The target is Thioesterase-3 from Oceanospirillaceae.

Target sequence: MSSQIKVRGFHIDVYQHVNNGRYMEFLEEARWEFMDHTGFAEKIAALGLSMVVVNTNINYRRPAVIHDVLDLGIRVAKIGSKSAVFEQTVTRQKDGATEMVVDATVTFCVMDPVAEKAVPLEGEIRTILEQVAEEAGA

Starting minibinder: SENLSEEEALRLFRELVDELMRIANRAFGGGGSVTVTQTLTPDKDGDNRVEVSEDNEDPNTRIYTARMTTPRAVYTMRVRIERR

In silico complex, binder last:
Amino acid sequence: MSSQIKVRGFHIDVYQHVNNGRYMEFLEEARWEFMDHTGFAEKIAALGLSMVVVNTNINYRRPAVIHDVLDLGIRVAKIGSKSAVFEQTVTRQKDGATEMVVDATVTFCVMDPVAEKAVPLEGEIRTILEQVAEEAGA
Amino acid sequence: SENLSEEEALRLFRELVDELMRIANRAFGGGGSVTVTQTLTPDKDGDNRVEVSEDNEDPNTRIYTARMTTPRAVYTMRVRIERR
């Protein structure tokens, strides 16, 4: 699953490229679009559960500049026993080639808010995750 | 360590996060390789606390860590900068 953002003047900092904090916002918006598209948050909420991000690792590879068109990619890379991982990318086309701007992993758990515990990714929860991963092209 | 309200701890942590992001932006603009890691760890009995540290063991690598502890969780932001 992917989406695009065109870099505007208000994205640019004093170093004349996209501020690193803006990429965090881009990545978060891409996750929300993924959840809206797949209905993931709604499906988990129907079970009385919620998603919680427990780790984000972001690698800033190349700066982007005004007028760049950034392609935001997201996929479910791993479904473990207690957590799952998104892989997210920010890329651009330049001179006929794809360049990596940012790559990131985001690890999340599914929480039972009553028990205040992460739940194992088993049974119906795991089925939902696997279905969502297939729909998004994981 | 300081005995902070939750509101005070959050304010101080946001300031540290902003400072770490400024450091990351400067390093990336200068051609360095930058990785930012954020972690949330549940903590059931912690007092409010805000800490910052720097690790300079390797002359080609700098690691800055900001940590906020609350009764509900520990939040960590780590910025790793490597020379190109």

Every structure and outcome here comes from a prediction model rather than a measurement, so real binding may differ.

The first candidate makes two replacements in the binder, F28->P and V36->H, and ranks far lower than the starting design. In that baseline, binder F28 lies against target Y60, R61, R62 and P63, while binder V36 packs on target M24 and Y60 and pairs its backbone with I58. Now the pose shifts: P28 meets target H17, and the binder's first strand slips by two residues, pairing H36 with target T56. Proline in a helix and a polar ring at a hydrophobic site are both plausible causes.

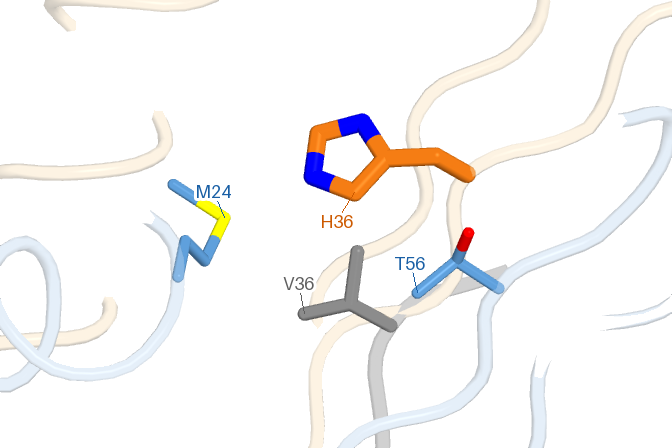
V36->H near target M24 and T56, with the old binder laid onto the new pose; the old side chain is gray, the new one orange and target residues blue. Each close-up shows one of several predicted models, with close polar atoms joined by dashes; the text follows the consensus of the predictions, so the two can differ.

With V34->S and Q38->Y, the modelled interface deteriorates. Both positions keep their backbone hydrogen bonds, to target Y60 and T56 respectively, but serine gives up valine's packing on Y60. The tyrosine reaches target M24 and T56, while binder V36 loses M24. The new ring may simply displace an existing contact, leaving the loss at Y60 uncompensated.

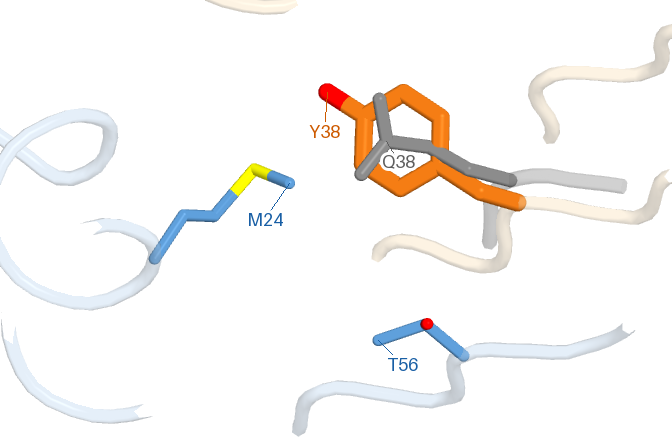
Q38->Y with target M24 and T56.

Combining V34->L with M77->Q comes out behind in the prediction. Leucine keeps valine's contacts with target Y60 and adds packing on target N20, and Q77 only grazes target M24, so lost contacts do not explain this. Leucine lacks the beta branch that suits valine to a strand, and a polar residue at 77 might disturb the binder's own packing.

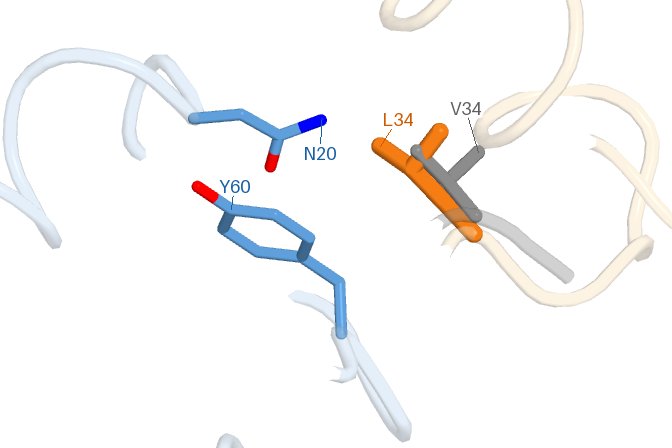
V34->L with target N20 and Y60.

The pair A24->S and D45->S is computed to be favorable, and it becomes the baseline. Alanine in the binder's first helix hardly reaches target N20, whereas serine hydrogen-bonds to it. A small hydroxyl suits that amide, adding a polar partner with little bulk. Loop position 45 makes no lasting target contact either way, so S24 is the likelier contributor, though it is not tested alone.

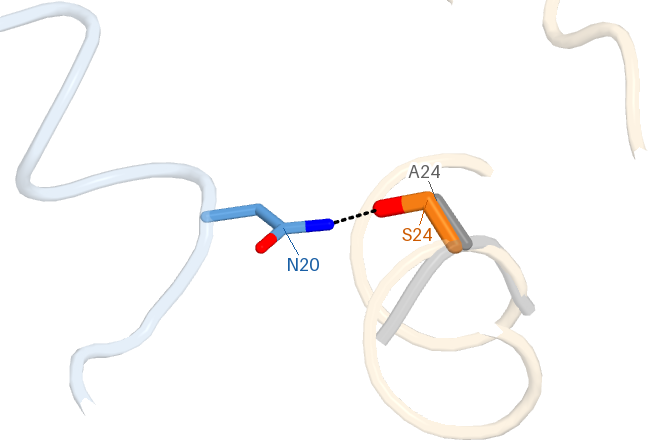
A24->S with target N20.

Next, M21->F with T39->A ranks about level, and the baseline stays. Phenylalanine in the binder helix retains methionine's packing on target N20 and M24 and adds G21, while A39 on the strand loses the hydrogen bond to target N55. Binder Q38 also takes over from V36 against M24. Either the gains and losses cancel, or none matters much.

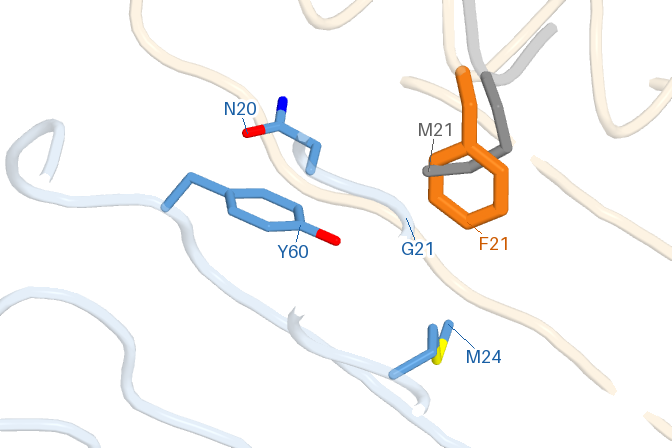
M21->F with target N20, G21, M24 and Y60.

Q38->L together with L40->N makes no clear difference in silico. Leucine trades a glutamine hydrogen bond to target T56 for packing on M24 and T56. N40 gives up packing on target V54, and binder T39 loses its bond to N55. Both replaced positions keep their backbone pairing, which may be why they accept such different side chains.

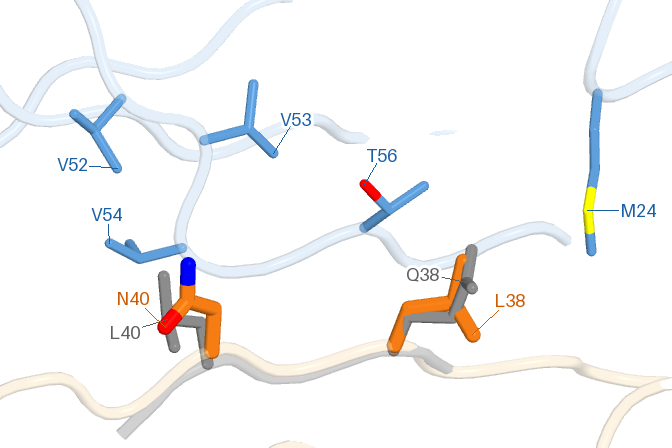
Q38->L and L40->N with target M24, V52, V53, V54 and T56.

The candidate carrying R26->L and V36->P underperforms badly in silico. The binder adopts a different pose, where L26 only brushes target Y15, on which arginine used to rest, and P36 has no stable target contact. Proline lacks the backbone NH used in strand pairing, so it is the natural suspect for losing the hydrogen bonding to target I58 and the packing on M24 and Y60.

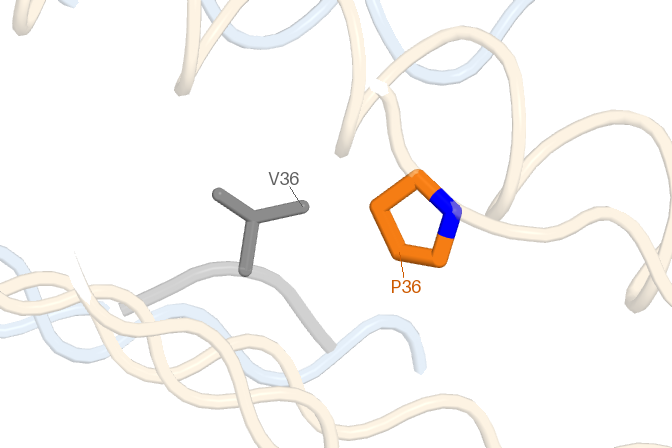
V36->P, with the old binder laid onto the new pose and no target residue close enough to draw.

With L16->H and G29->A, the modelled interface improves, and both are carried forward. Glycine at binder position 29 scarcely contacts target Y15 and H17, but alanine packs on Y15. Its methyl group gives the aromatic ring a nonpolar surface, and alanine also favors a helix more than glycine does. Position 16 stays off the target, so any contribution from it would be indirect.

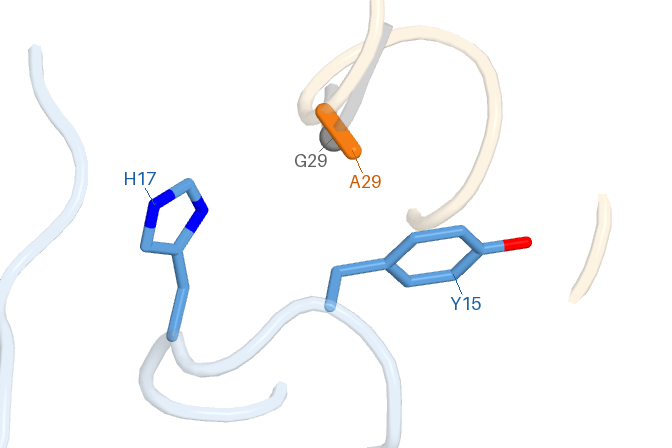
G29->A with target Y15 and H17.

Trying M21->L and L40->M leaves the ranking essentially unchanged. Leucine keeps the contact with target M24 but not N20, M40 preserves the backbone bond to target V54, and binder T39 again loses N55. Position 21 appears to accept several sizeable hydrophobic residues, each able to reach M24.

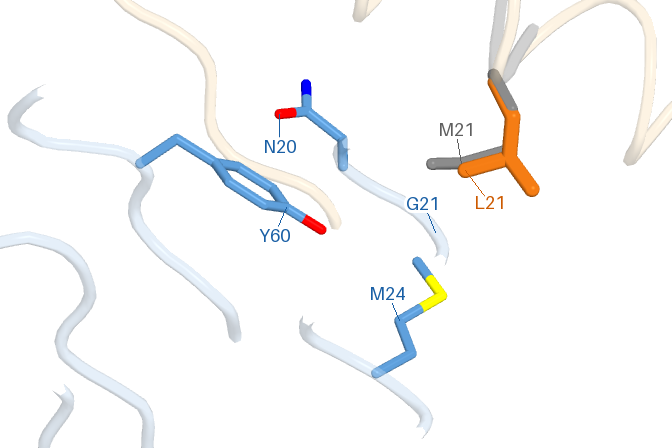
M21->L with target N20, G21, M24 and Y60.

The combination of E2->S, T39->D and D58->S is computed to be neutral. Aspartate hydrogen-bonds to target N55 just as threonine does, which is reasonable for a carboxylate facing an amide. Binder positions 2 and 58 make no persistent target contact, so the interface gains nothing new.

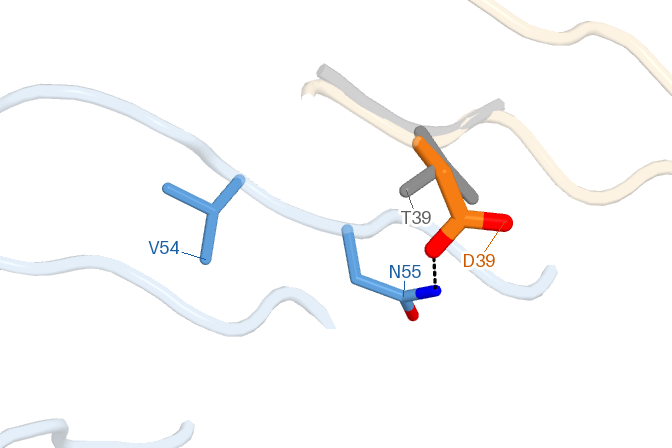
T39->D with target V54 and N55.

N25->R plus F28->M ranks lower than the baseline. Arginine still packs on target Y15 and N20, adds N19 and forms a salt bridge with D13, but loses asparagine's hydrogen bond to the N20 backbone. Methionine keeps target Y60, R62 and P63 while dropping R61, and binder R84 picks up a bond to that residue's backbone. An exposed salt bridge on a flexible side chain may be a poor exchange for asparagine's short hydrogen bond, though M28 could share the blame.

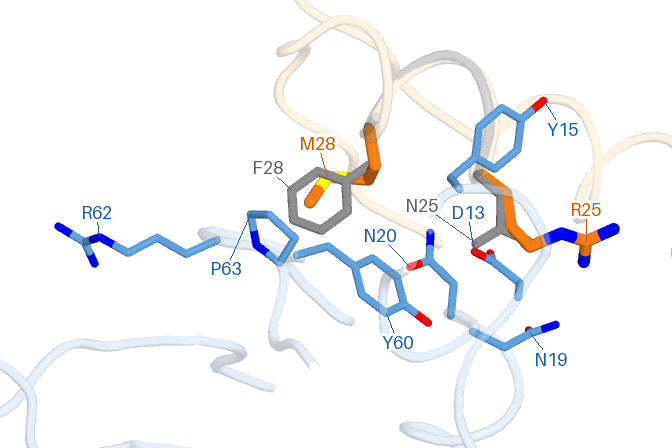
F28->M and N25->R with target D13, Y15, N19, N20, Y60, R62 and P63.

For Q38->I with I81->L, the prediction is close to a tie. Isoleucine keeps the backbone bond to target T56 and adds packing on M24, while binder position 81 remains off the interface. As with leucine at 38, extra hydrophobic contact here brings no evident benefit.

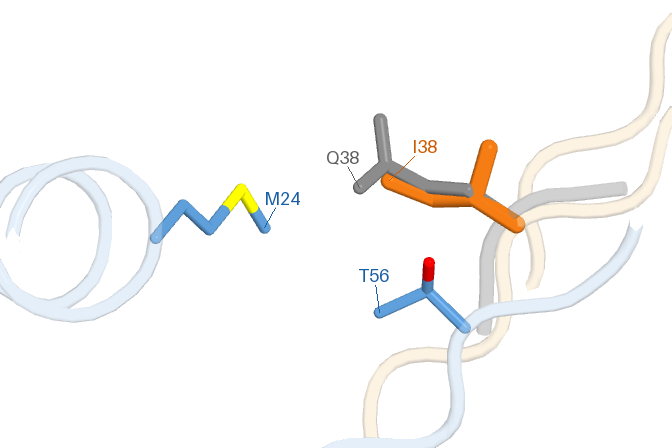
Q38->I with target M24 and T56.

The replacements S24->A, A29->V and V34->E come out far behind in the prediction. Returning to alanine removes serine's hydrogen bond to target N20, although E34 makes its own bond there and keeps the contacts with Y60. V29 still packs on target Y15. Since most contacts survive, the cost may lie in partly burying a charge beside Y60 and putting a beta-branched residue in the helix, on top of losing the serine.

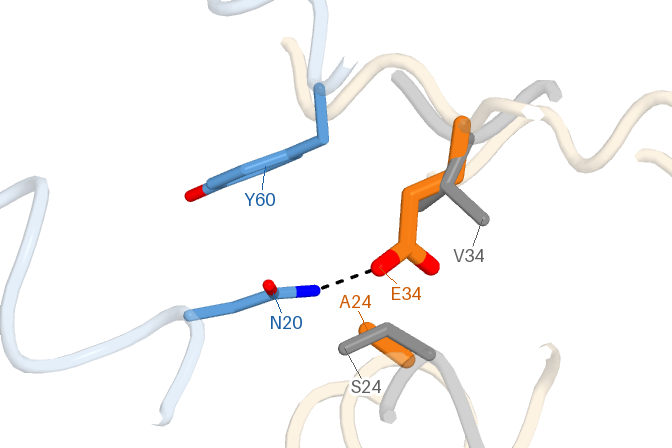
V34->E and S24->A with target N20 and Y60.

V34->I with T37->N performs about as well as the baseline in silico. Isoleucine reproduces valine's packing and backbone bond at target Y60. Asparagine keeps the bond to target N57 and adds others to N55 and the T56 backbone, without a net gain. Unlike serine, leucine and glutamate, isoleucine is both hydrophobic and beta-branched, which may be what position 34 needs.

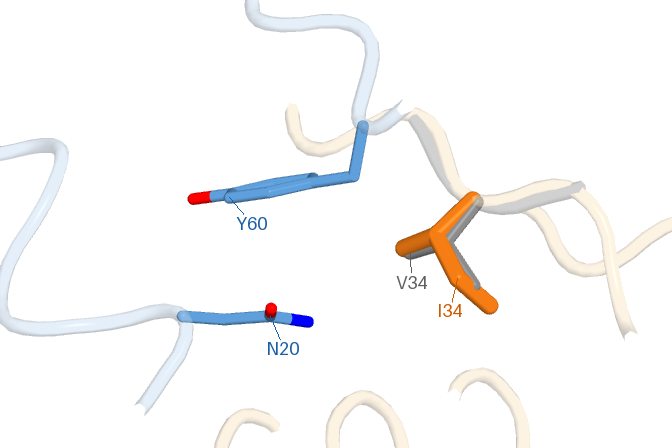
V34->I with target N20 and Y60.

Together, M21->F, R26->S and F28->L leave the ranking about where it was. F21 again packs on target N20, G21 and M24, and S26 stays against target Y15 while adding a hydrogen bond to it. Leucine keeps target Y60 and P63 but lets go of R61 and R62. Those ring-bearing neighbors may therefore be the important partners of position 28, unless the other replacements mask a loss.

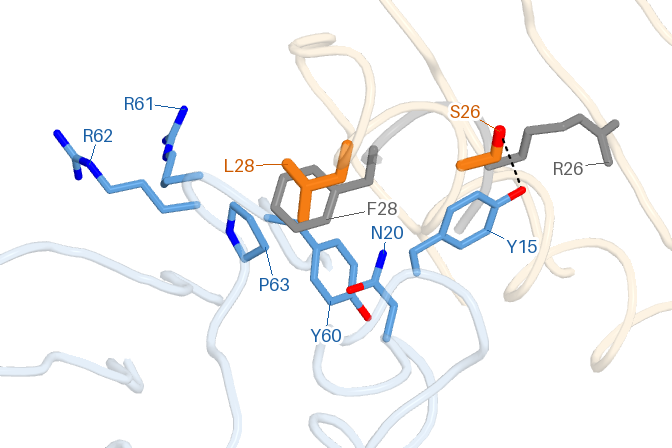
F28->L and R26->S with target Y15, N20, Y60, R61, R62 and P63.

With R26->I, V34->M and T37->H, the modelled interface deteriorates sharply. I26 still packs on target Y15, and M34 keeps both kinds of contact with Y60. Histidine trades the hydrogen bond to target N57 for packing and bonds to N55 instead, while binder T39 loses that partner. These changes seem modest for so large a drop, but M34 fits the pattern of poor results without a beta branch there.

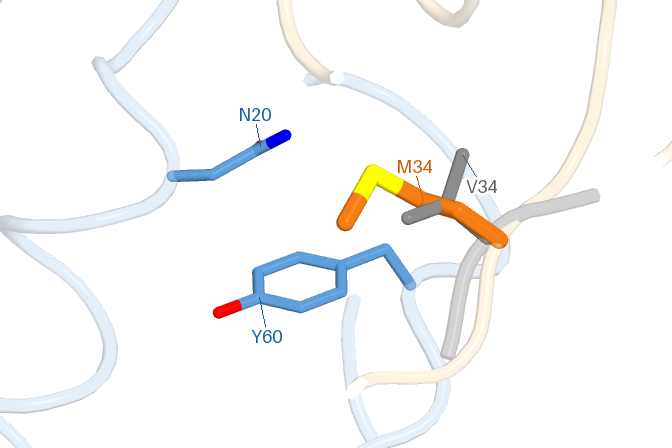
V34->M with target N20 and Y60.

The set V17->K, S33->A and R62->T outperforms the baseline in silico, and all three are kept. None of these binder positions makes a sustained target contact before or after, so the contacts do not explain the gain. An effect on the binder's own fold or surface charge is possible.

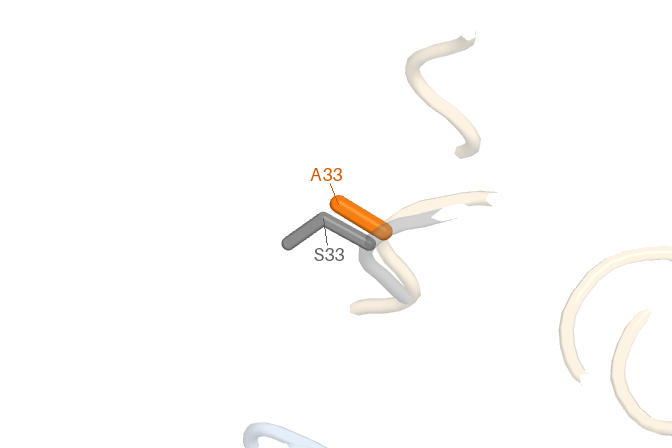
S33->A, with no target residue close enough to draw.

Introducing L4->E, T39->D and P42->F is computed to be neither favorable nor unfavorable. D39 again maintains the bond to target N55, and E4 stays clear of the target. F42, in a binder loop, makes new contacts with target V52 and M111, but extending the interface this way shows no net advantage.

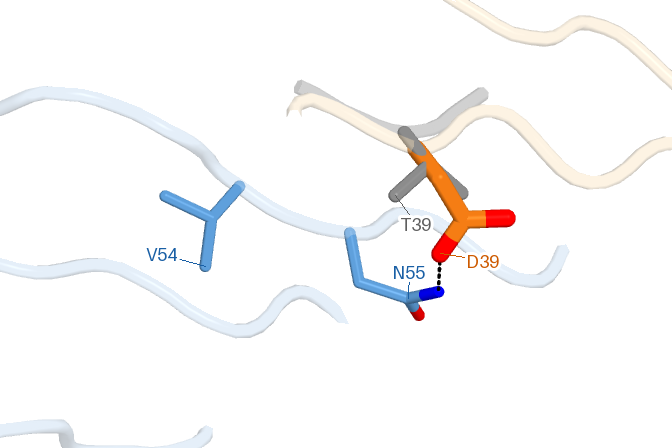
T39->D with target V54 and N55.

The candidate with M21->A, T35->S and R72->F ranks lower. Alanine loses methionine's packing on target N20 and M24, and binder S24 loses its hydrogen bond to N20 as well. S35 touches target N59 without threonine's hydrogen bond, while position 72 stays off the target. Since phenylalanine and leucine are tolerated at 21, missing bulk there is a plausible cause, though the loss at 35 may contribute.

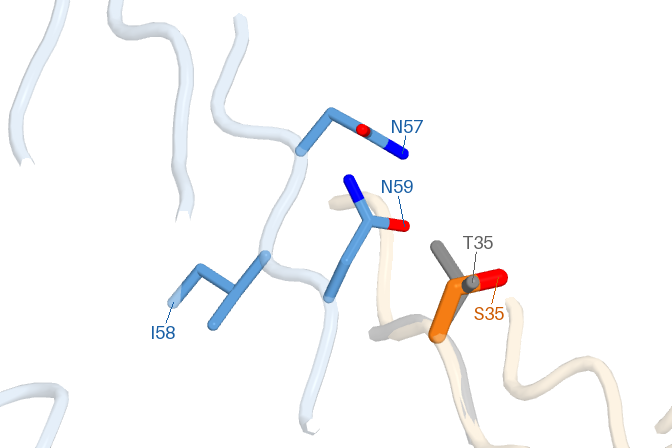
T35->S with target N57, I58 and N59.

The best design overall carries L16->H, V17->K, A24->S, G29->A, S33->A, D45->S and R62->T. It ranks far higher than the start, and its interface is predicted with confidence.

Final sequence: SENLSEEEALRLFREHKDELMRISNRAFAGGGAVTVTQTLTPDKSGDNRVEVSEDNEDPNTTIYTARMTTPRAVYTMRVRIERR

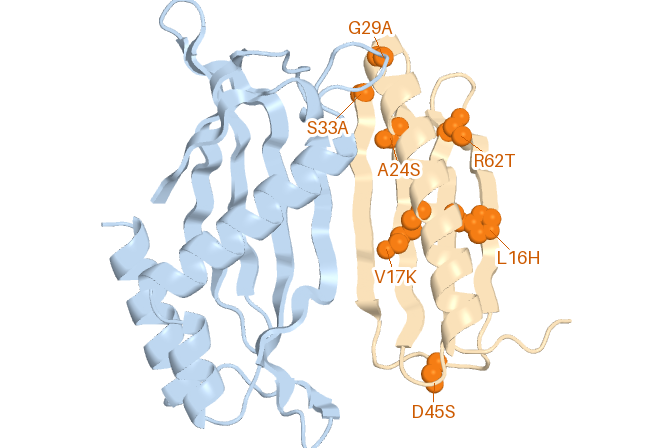
The whole final complex, with the target pale blue, the binder pale orange and side chains that differ from the start as orange spheres.

Against this target, the predictions favor a binder strand whose positions 34, 36, 38 and 40 pair through the backbone with target Y60, I58, T56 and V54. Position 34 does best with valine or isoleucine against Y60, and 36 with valine against M24 and Y60, while 38 and 40 are more permissive. The intervening threonines at 35, 37 and 39 hydrogen-bond to target N59, N57 and N55, although the bond from 39 appears dispensable.

On the binder helix, the predictions favor a sizeable hydrophobic residue at 21 against target M24, serine at 24 and asparagine at 25 bonding to target N20, alanine at 29 against Y15, and phenylalanine or perhaps leucine at 28 against Y60 and P63. Position 26 also rests on Y15, with arginine or serine both acceptable.

The choices to avoid, bearing in mind that each was tried alongside other replacements, are proline at 28 or 36, histidine at 36 or 37, residues without a beta branch at 34, alanine at 21 and arginine at 25. Extra contacts often bring no predicted gain, especially when they displace existing ones.